Mutating a nanobody against a PaaI family thioesterase

The target is a PaaI family thioesterase from Chloroflexota: MIRQFLPLSPYVTYLGIQLTTMERDLATLTLPFREPMVTIGTVVHGGAIASLIDTAAMVAAWSGAEQQAKLRGSTVGLTVSYLAPAQQEDIIATARVLRRGRSLVYLDVEVSGASGNPVARGLVTYKLG

The starting nanobody, numbered sequentially rather than by an antibody scheme, is: QLQLQESGPGLVKPSETLSLTCTVSGGSSRISRYAWGWIRQPPGKGLEWIGHILGGFFTNYNPSLENRVTISVDTSKNQFSLKLSSVTAADTAVYYCAREIVRLGAPSPGLIEYRGQGTLVTVSS

A model of the two together, with the target as the first chain:
């Protein structure tokens, strides 16, 4: 039985992203607020938000992966719409698989603040396999 | 409210496999949606993280134990399990199951959100 790993990087570790829930084709992740991730004052940097979107999409994409040796994946497309600022608060991403092709996974990611207020939305194409 | 209950033999012989099951019940208890872990406390020592399983299939183990540890789930019974092979007296401990909030990254413990009451396992002839 081959043990399945999420592809992890030092950057994801550095960001401190937490997995809240995960099931087939769905993942919820939290990026806890930390001072280094602001752009100005207490506003969370758009790059941190995009990184959360990218990571959440990856987790949701891998939730449907078949167990096999040498499976690989990478983000091949990422589009972010920034809807409202997040200030000095944790942000939560919910990634949903829209479609699984042979090797491409298409995902929608919603980002909200701690109270559920919308922050951003992403469309992600992930190559898996 | 979420409840976790450890079960399994309290006595295991050296060189054999320690096997424990955690039964999860109550709200927000769907085994395949969360991260579930095992920790232990040897007599007179601090807590030691053993490992966890994410979403029912991704595992991370304490590097010092990883060649002896298997964590798995049984979604039909809403349970997850620990198998620790080739035990010695050093594996005598109180074993706890837990739900974790996992920081994605290197194999490391998450924040323990909920923990069972623990079960003593003694490794002895």
């Amino acid at each position: 039985m081959i043990r399945q790993f999420l592809p992890l990087s030092p950057y994801v570790t550095y960001l401190g992203i937490q997995l809240t829930t995960m099931e087939r084709d769905l993942a919820t992740l939290t990026l806890p607020f930390r001072e280094p991730m602001v752009t100005i004052g207490t506003v969370v940097h758009g790059g941190a938000i995009a990184s959360l979107i990218d990571t959440a999409a990856m987790v949701a994409a891998w939730s449907g992966a078949e167990q096999q040796a040498k499976l690989r994946g990478s983000t091949v497309g990422l589009t972010v719409s920034y809807l409202a600022p997040a200030q000095q608060e944790d942000i939560i991403a919910t990634a949903r698989v829209l479609r699984r092709g042979r090797s491409l996974v298409y995902l929608d990611v919603e980002v909200s603040g701690a109270s559920g207020n919308p922050v951003a939305r992403g469309l992600v194409t992930y190559k898996l396999g | 409210q979420l409840q976790l209950q450890e079960s399994g033999p309290g006595l295991v012989k050296p060189s054999e496999t320690l096997s424990l099951t955690c039964t999860v019940s109550g709200g927000s208890s769907r085994i395949s949606r969360y991260a579930w872990g095992w920790i232990r406390q040897p007599p007179g020592k601090g807590l030691e993280w053993i490992g966890h399983i994410l979403g029912g299939f991704f595992t991370n183990y304490n590097p010092s134990l990883e060649n002896r540890v298997t964590i798995s789930v049984d979604t039909s019974k809403n349970q997850f399990s620990l198998k620790l092979s080739s035990v010695t007296a050093a594996d005598t401990a109180v074993y706890y199951c837990a739900r974790e909030i996992v920081r994605l990254g290197a194999p490391s413990p998450g924040l323990i959100e909920y923990r069972g009451q623990g079960t003593l396992v003694t490794v002895s002839s």

Every structure and binding outcome here is a computational prediction, and none comes from an assay.

What does Arg33→Val do in the binder's CDR1?

Prediction: The design ranks higher and becomes the working design. Arg33 forms a salt bridge with target Glu23. Valine gives that up but still rests against Glu23, keeps the backbone hydrogen bond to target Met22 and adds contact with target Thr21. In CDR3, Leu104 gains contact with target Val12, while Arg103 leaves target Gly16. A compact nonpolar side chain seems to suit this spot better than a long charged one.

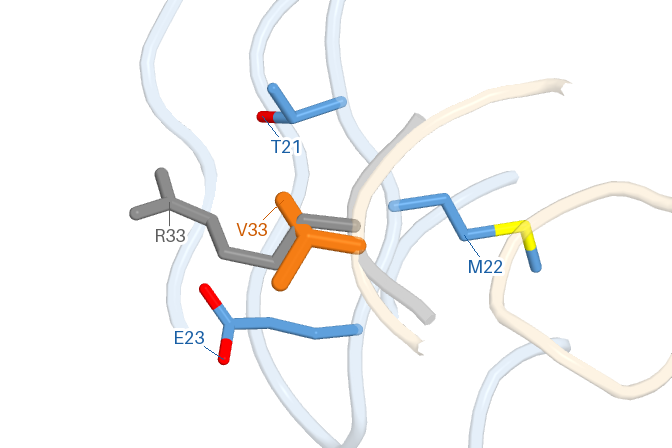
Arg33→Val beside target Thr21, Met22 and Glu23, with the old side chain gray, the new one orange and the target's residues blue. These views use one predicted model apiece and draw its polar contacts as dashes; the discussion ignores those that don't recur across predictions.

What if Ser32→Gly is combined with Val33→Arg in CDR1?

Prediction: Predicted binding is weaker, so Ser32 and Val33 stay. Position 32 only grazes the target as either residue. Arg33 recovers its salt bridge to target Glu23, but binder Arg30 loses its own, and binder Leu104 loses contact with target Val12. The arginines may compete for the same carboxylate, though added flexibility from glycine could also contribute.

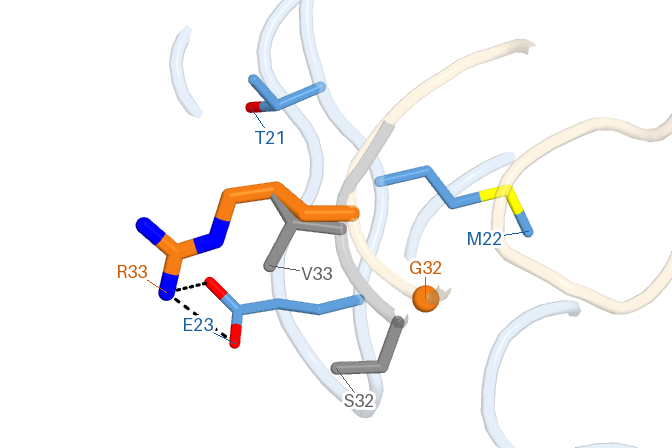
Ser32→Gly and Val33→Arg, with target Thr21, Met22 and Glu23.

How do the CDR1 mutations Arg30→Glu and Tyr34→Val fare together?

Prediction: The design ranks far lower and is set aside. In the working design, Arg30 pairs with target Glu23 and Tyr34 lies against target Thr21. The variant cannot be placed reliably on the target, so its contacts are unknown. Repulsion between glutamates and loss of the aromatic ring are both plausible causes.

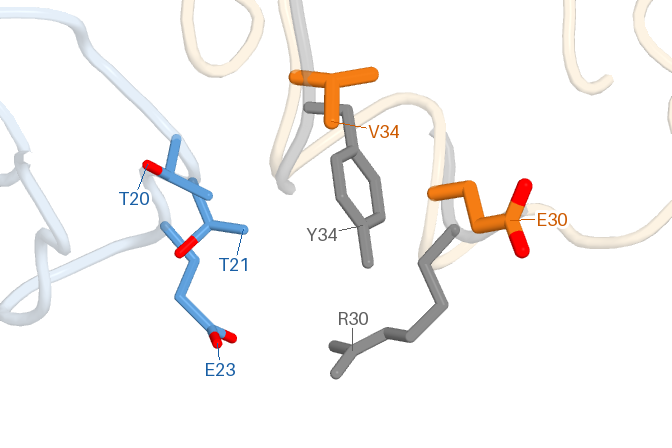
Arg30→Glu and Tyr34→Val, with target Thr20, Thr21 and Glu23.

What follows from Val102→Gln in CDR3?

Prediction: Predicted affinity decreases sharply, and Val102 is kept. Its backbone hydrogen-bonds to the backbone of Leu19, in a strand of the target, whereas the glutamine variant has no dependable binding geometry. Glutamine has the same backbone groups, but β-branched valine favors an extended conformation and may hold them in position.

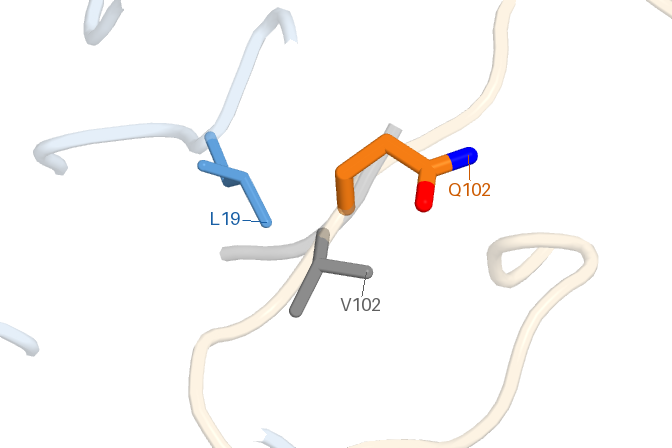
Val102→Gln, with target Leu19.

Does Ala106→Ser, further along CDR3, change anything?

Prediction: The ranking is about the same, and Ala106 remains. Both residues only brush target Thr13, so the added hydroxyl appears to find no useful partner.

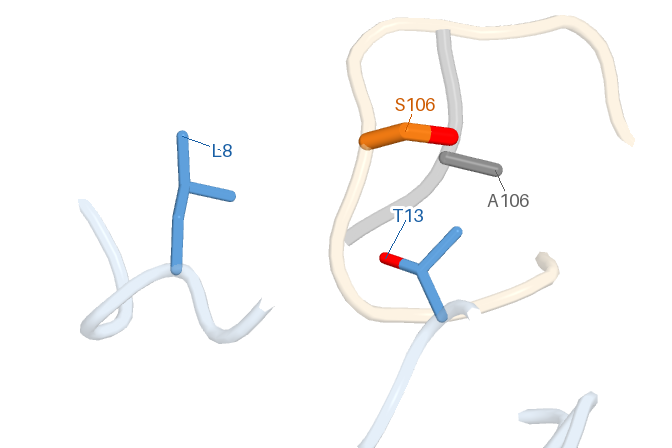
Ala106→Ser, with target Leu8 and Thr13.

What happens with Tyr34→Phe in CDR1?

Prediction: Predicted binding is essentially unchanged, and the working design keeps Tyr34. Either ring lies against target Thr21, which suggests that the contact needs little from tyrosine's hydroxyl.

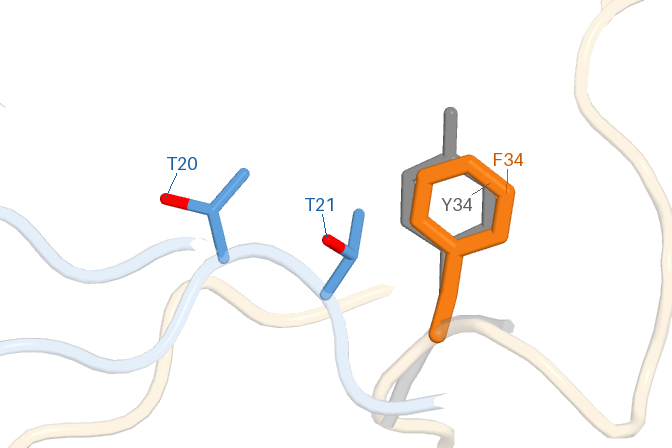
Tyr34→Phe, with target Thr20 and Thr21.

What about Val33→Glu in CDR1 together with Leu104→Gln in CDR3?

Prediction: Predicted binding is much weaker, and neither mutation is kept. No trustworthy model of the complex emerges. Val33 sits against target Thr21 and Glu23, where another negative charge could be repelled. Leu104 nestles among target Val12, Leu19 and Leu29, a hydrophobic patch likely to suit a polar amide poorly, and its backbone bonds to target Thr13 and Ile17. Either mutation, or both, could be responsible.

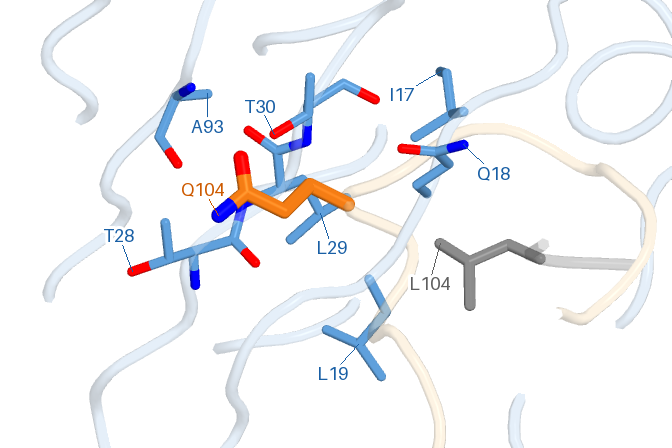
Leu104→Gln, laid onto the earlier design's pose, with target residues including Ile17, Leu19 and Leu29.

How does Val33→Ile compare with the working design?

Prediction: It ranks lower, so valine stays. Isoleucine preserves the backbone bond to target Met22 and the contact with target Glu23, but loses the contact with target Thr21. Its extra carbon may fit less easily so close to the target strand.

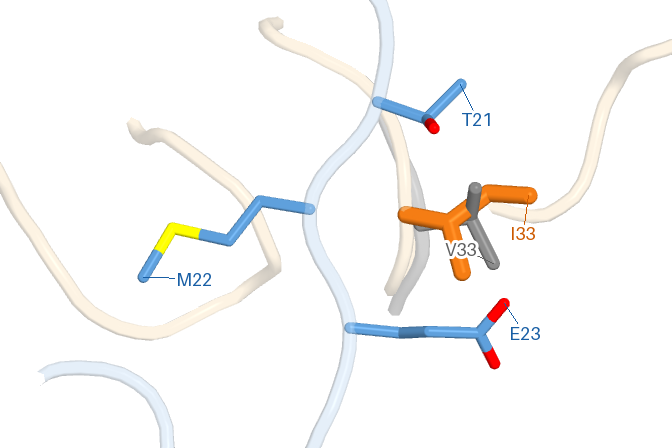
Val33→Ile, with target Thr21, Met22 and Glu23.

And what does Val33→Asn do?

Prediction: Predicted affinity decreases greatly, and valine again stays. The variant has no reliable placement to compare with valine's fit along target Thr21 to Glu23. Asparagine is close to valine in size, so the likelier problems are its polar amide, which is costly to strip of water, and its weaker preference for an extended backbone.

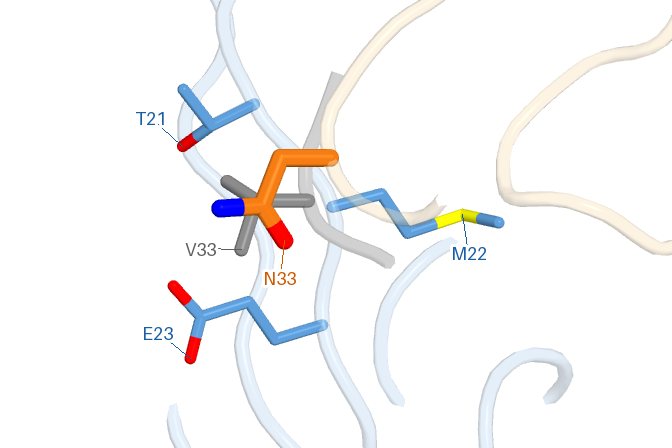
Val33→Asn, with target Thr21, Met22 and Glu23.

What is the effect of Phe57→Arg in CDR2?

Prediction: Predicted binding is stronger, and Arg57 joins Val33 in the working design. Before the mutation, Phe57 leans on target Gln4 and Gln67, both polar. Arginine instead hydrogen-bonds to the backbone of target Trp62, Ser63 and Ala65, and binder Arg103 regains contact with target Gly16. A target helix ends here, and the free carbonyl oxygens at such an end are natural partners for a positively charged donor, which probably explains the gain.

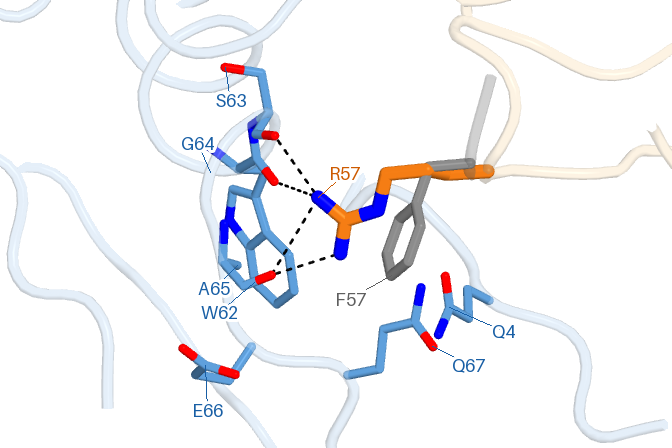
Phe57→Arg, with target Gln4 and the stretch from Trp62 to Gln67.

Where do Ile31→Val and Val33→Ala, both in CDR1, leave the design?

Prediction: It ranks higher, and both mutations are carried forward. Position 31 makes no consistent target contact before or after. Ala33 touches target Glu23 but not Thr21, and the backbone bond to target Met22 passes to binder Tyr34, which also leaves Thr21. Binder Arg103 loses its contacts with target Thr13 and Gly16. These changes do not explain the improvement, and neither mutation can be credited alone.

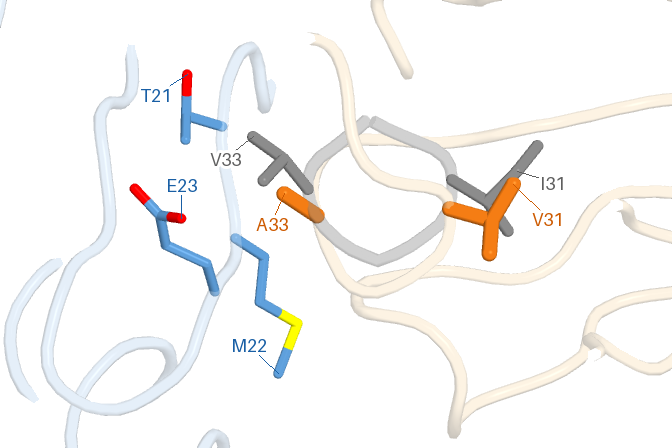
Ile31→Val and Val33→Ala, with target Thr21, Met22 and Glu23.

What comes of Leu54→Tyr in CDR2?

Prediction: Predicted affinity increases, and Tyr54 enters the working design. Leucine hardly reaches target Leu6 and Met22, whereas tyrosine settles against both and against target Leu19. The larger ring appears to fill hydrophobic space that leucine leaves open. Elsewhere in the binder, Ala33 takes over the backbone bond to target Met22 from Tyr34, which returns to target Thr21, and Arg57 loses hydrogen bonds to target Gln4 and Ser63.

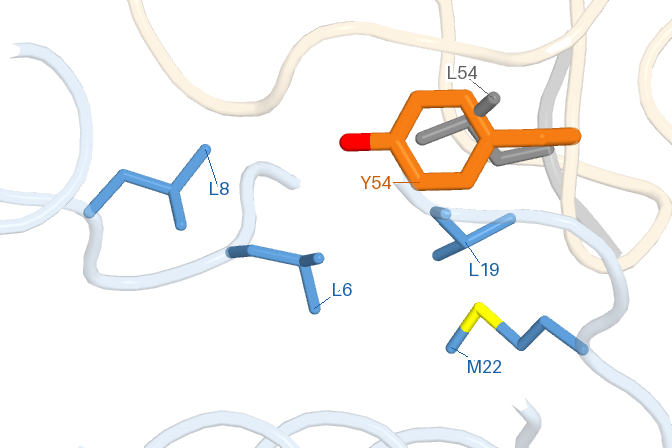
Leu54→Tyr, with target Leu6, Leu8, Leu19 and Met22.

How does the design respond to Asn60→Gln in CDR2 plus Ile101→Asp in CDR3?

Prediction: It ranks much lower, and both mutations are dropped. Position 60 stays marginal, skimming target Arg3 and, as glutamine, target Leu8 too. Ile101 rests against target Gln18, while aspartate instead contacts and hydrogen-bonds to target Thr20. The new bond may not repay the lost packing and the cost of partly burying a charge, although the effects of the two mutations cannot be separated.

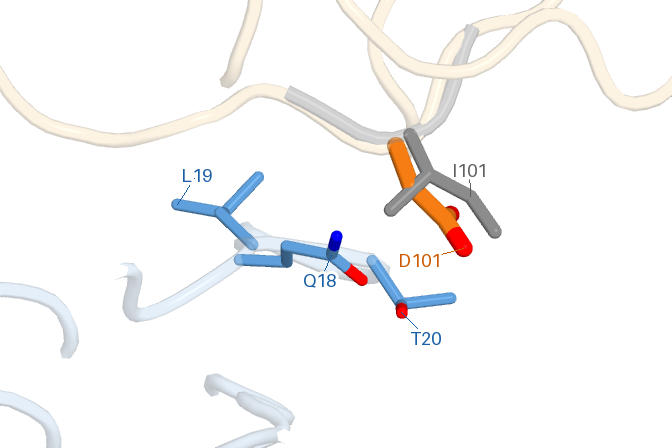
Ile101→Asp, with target Gln18, Leu19 and Thr20.

What does Gly105→Asp do in CDR3?

Prediction: Predicted binding is far weaker, so Gly105 stays. Glycine makes only glancing contact with target Leu8 and Thr13. Aspartate presses against Thr13, and binder Leu104 gains contact with target Val12, so the contacts alone do not account for the drop. The loop may need glycine's backbone freedom, or a charge may be unwelcome beside the hydrophobic patch.

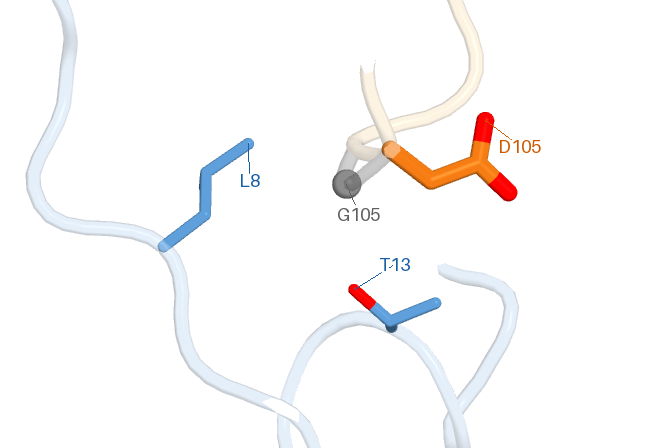
Gly105→Asp, with target Leu8 and Thr13.

What happens with Ala106→Arg at the neighboring position?

Prediction: Predicted affinity holds about level, and Ala106 is retained. Like alanine, arginine scarcely meets target Thr13. Together with the serine result, this suggests a tolerant position at the edge of the interface.

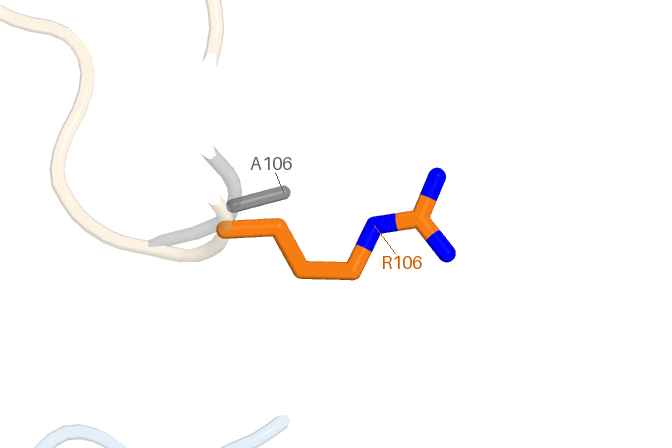
Ala106→Arg, with no target residue close enough to be drawn.

The best design overall carries Ile31→Val, Arg33→Ala, Leu54→Tyr and Phe57→Arg. It ranks far higher than the starting nanobody, and its interface is predicted with confidence. Its sequence is: QLQLQESGPGLVKPSETLSLTCTVSGGSSRVSAYAWGWIRQPPGKGLEWIGHIYGGRFTNYNPSLENRVTISVDTSKNQFSLKLSSVTAADTAVYYCAREIVRLGAPSPGLIEYRGQGTLVTVSS

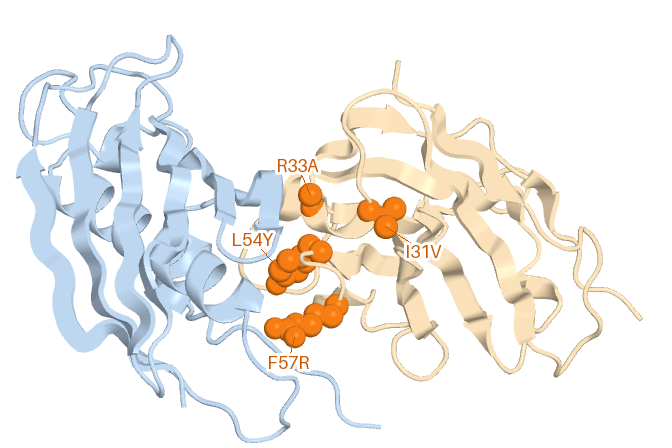
The whole final complex, with the target pale blue, the binder pale orange and the side chains that differ from the start as orange spheres.

What does this target want from a binder?

The predictions favor backbone pairing along the target's Ile17 to Met22 stretch, with binder Ala33 bonded to Met22, Val102 to Leu19 and Leu104 to Ile17. They also favor hydrophobic side chains around it: binder Leu104 against target Leu8 and Leu19, Tyr54 against target Leu6, Leu19 and Met22, Ile101 against target Gln18, and an aromatic ring at 34 against target Thr21. Binder Phe58, never mutated, covers a patch that includes target Phe5, Leu6 and Trp62. Position 33 appears to do best small and nonpolar.

Charged residues are favored where they have a partner, as with binder Arg57 at the end of the target helix and binder Arg30 beside target Glu23. Target Arg3 is met by binder Thr59, Tyr61 and framework Glu66, all untested. Binder position 106 accepts alanine, serine or arginine.

The predictions argue against arginine, isoleucine or asparagine at binder position 33, glutamine at 102 and aspartate at 105. Acidic residues at 30, 33 and 101, valine at 34 and glutamine at 104 also look unfavorable, though that evidence comes only from paired mutations.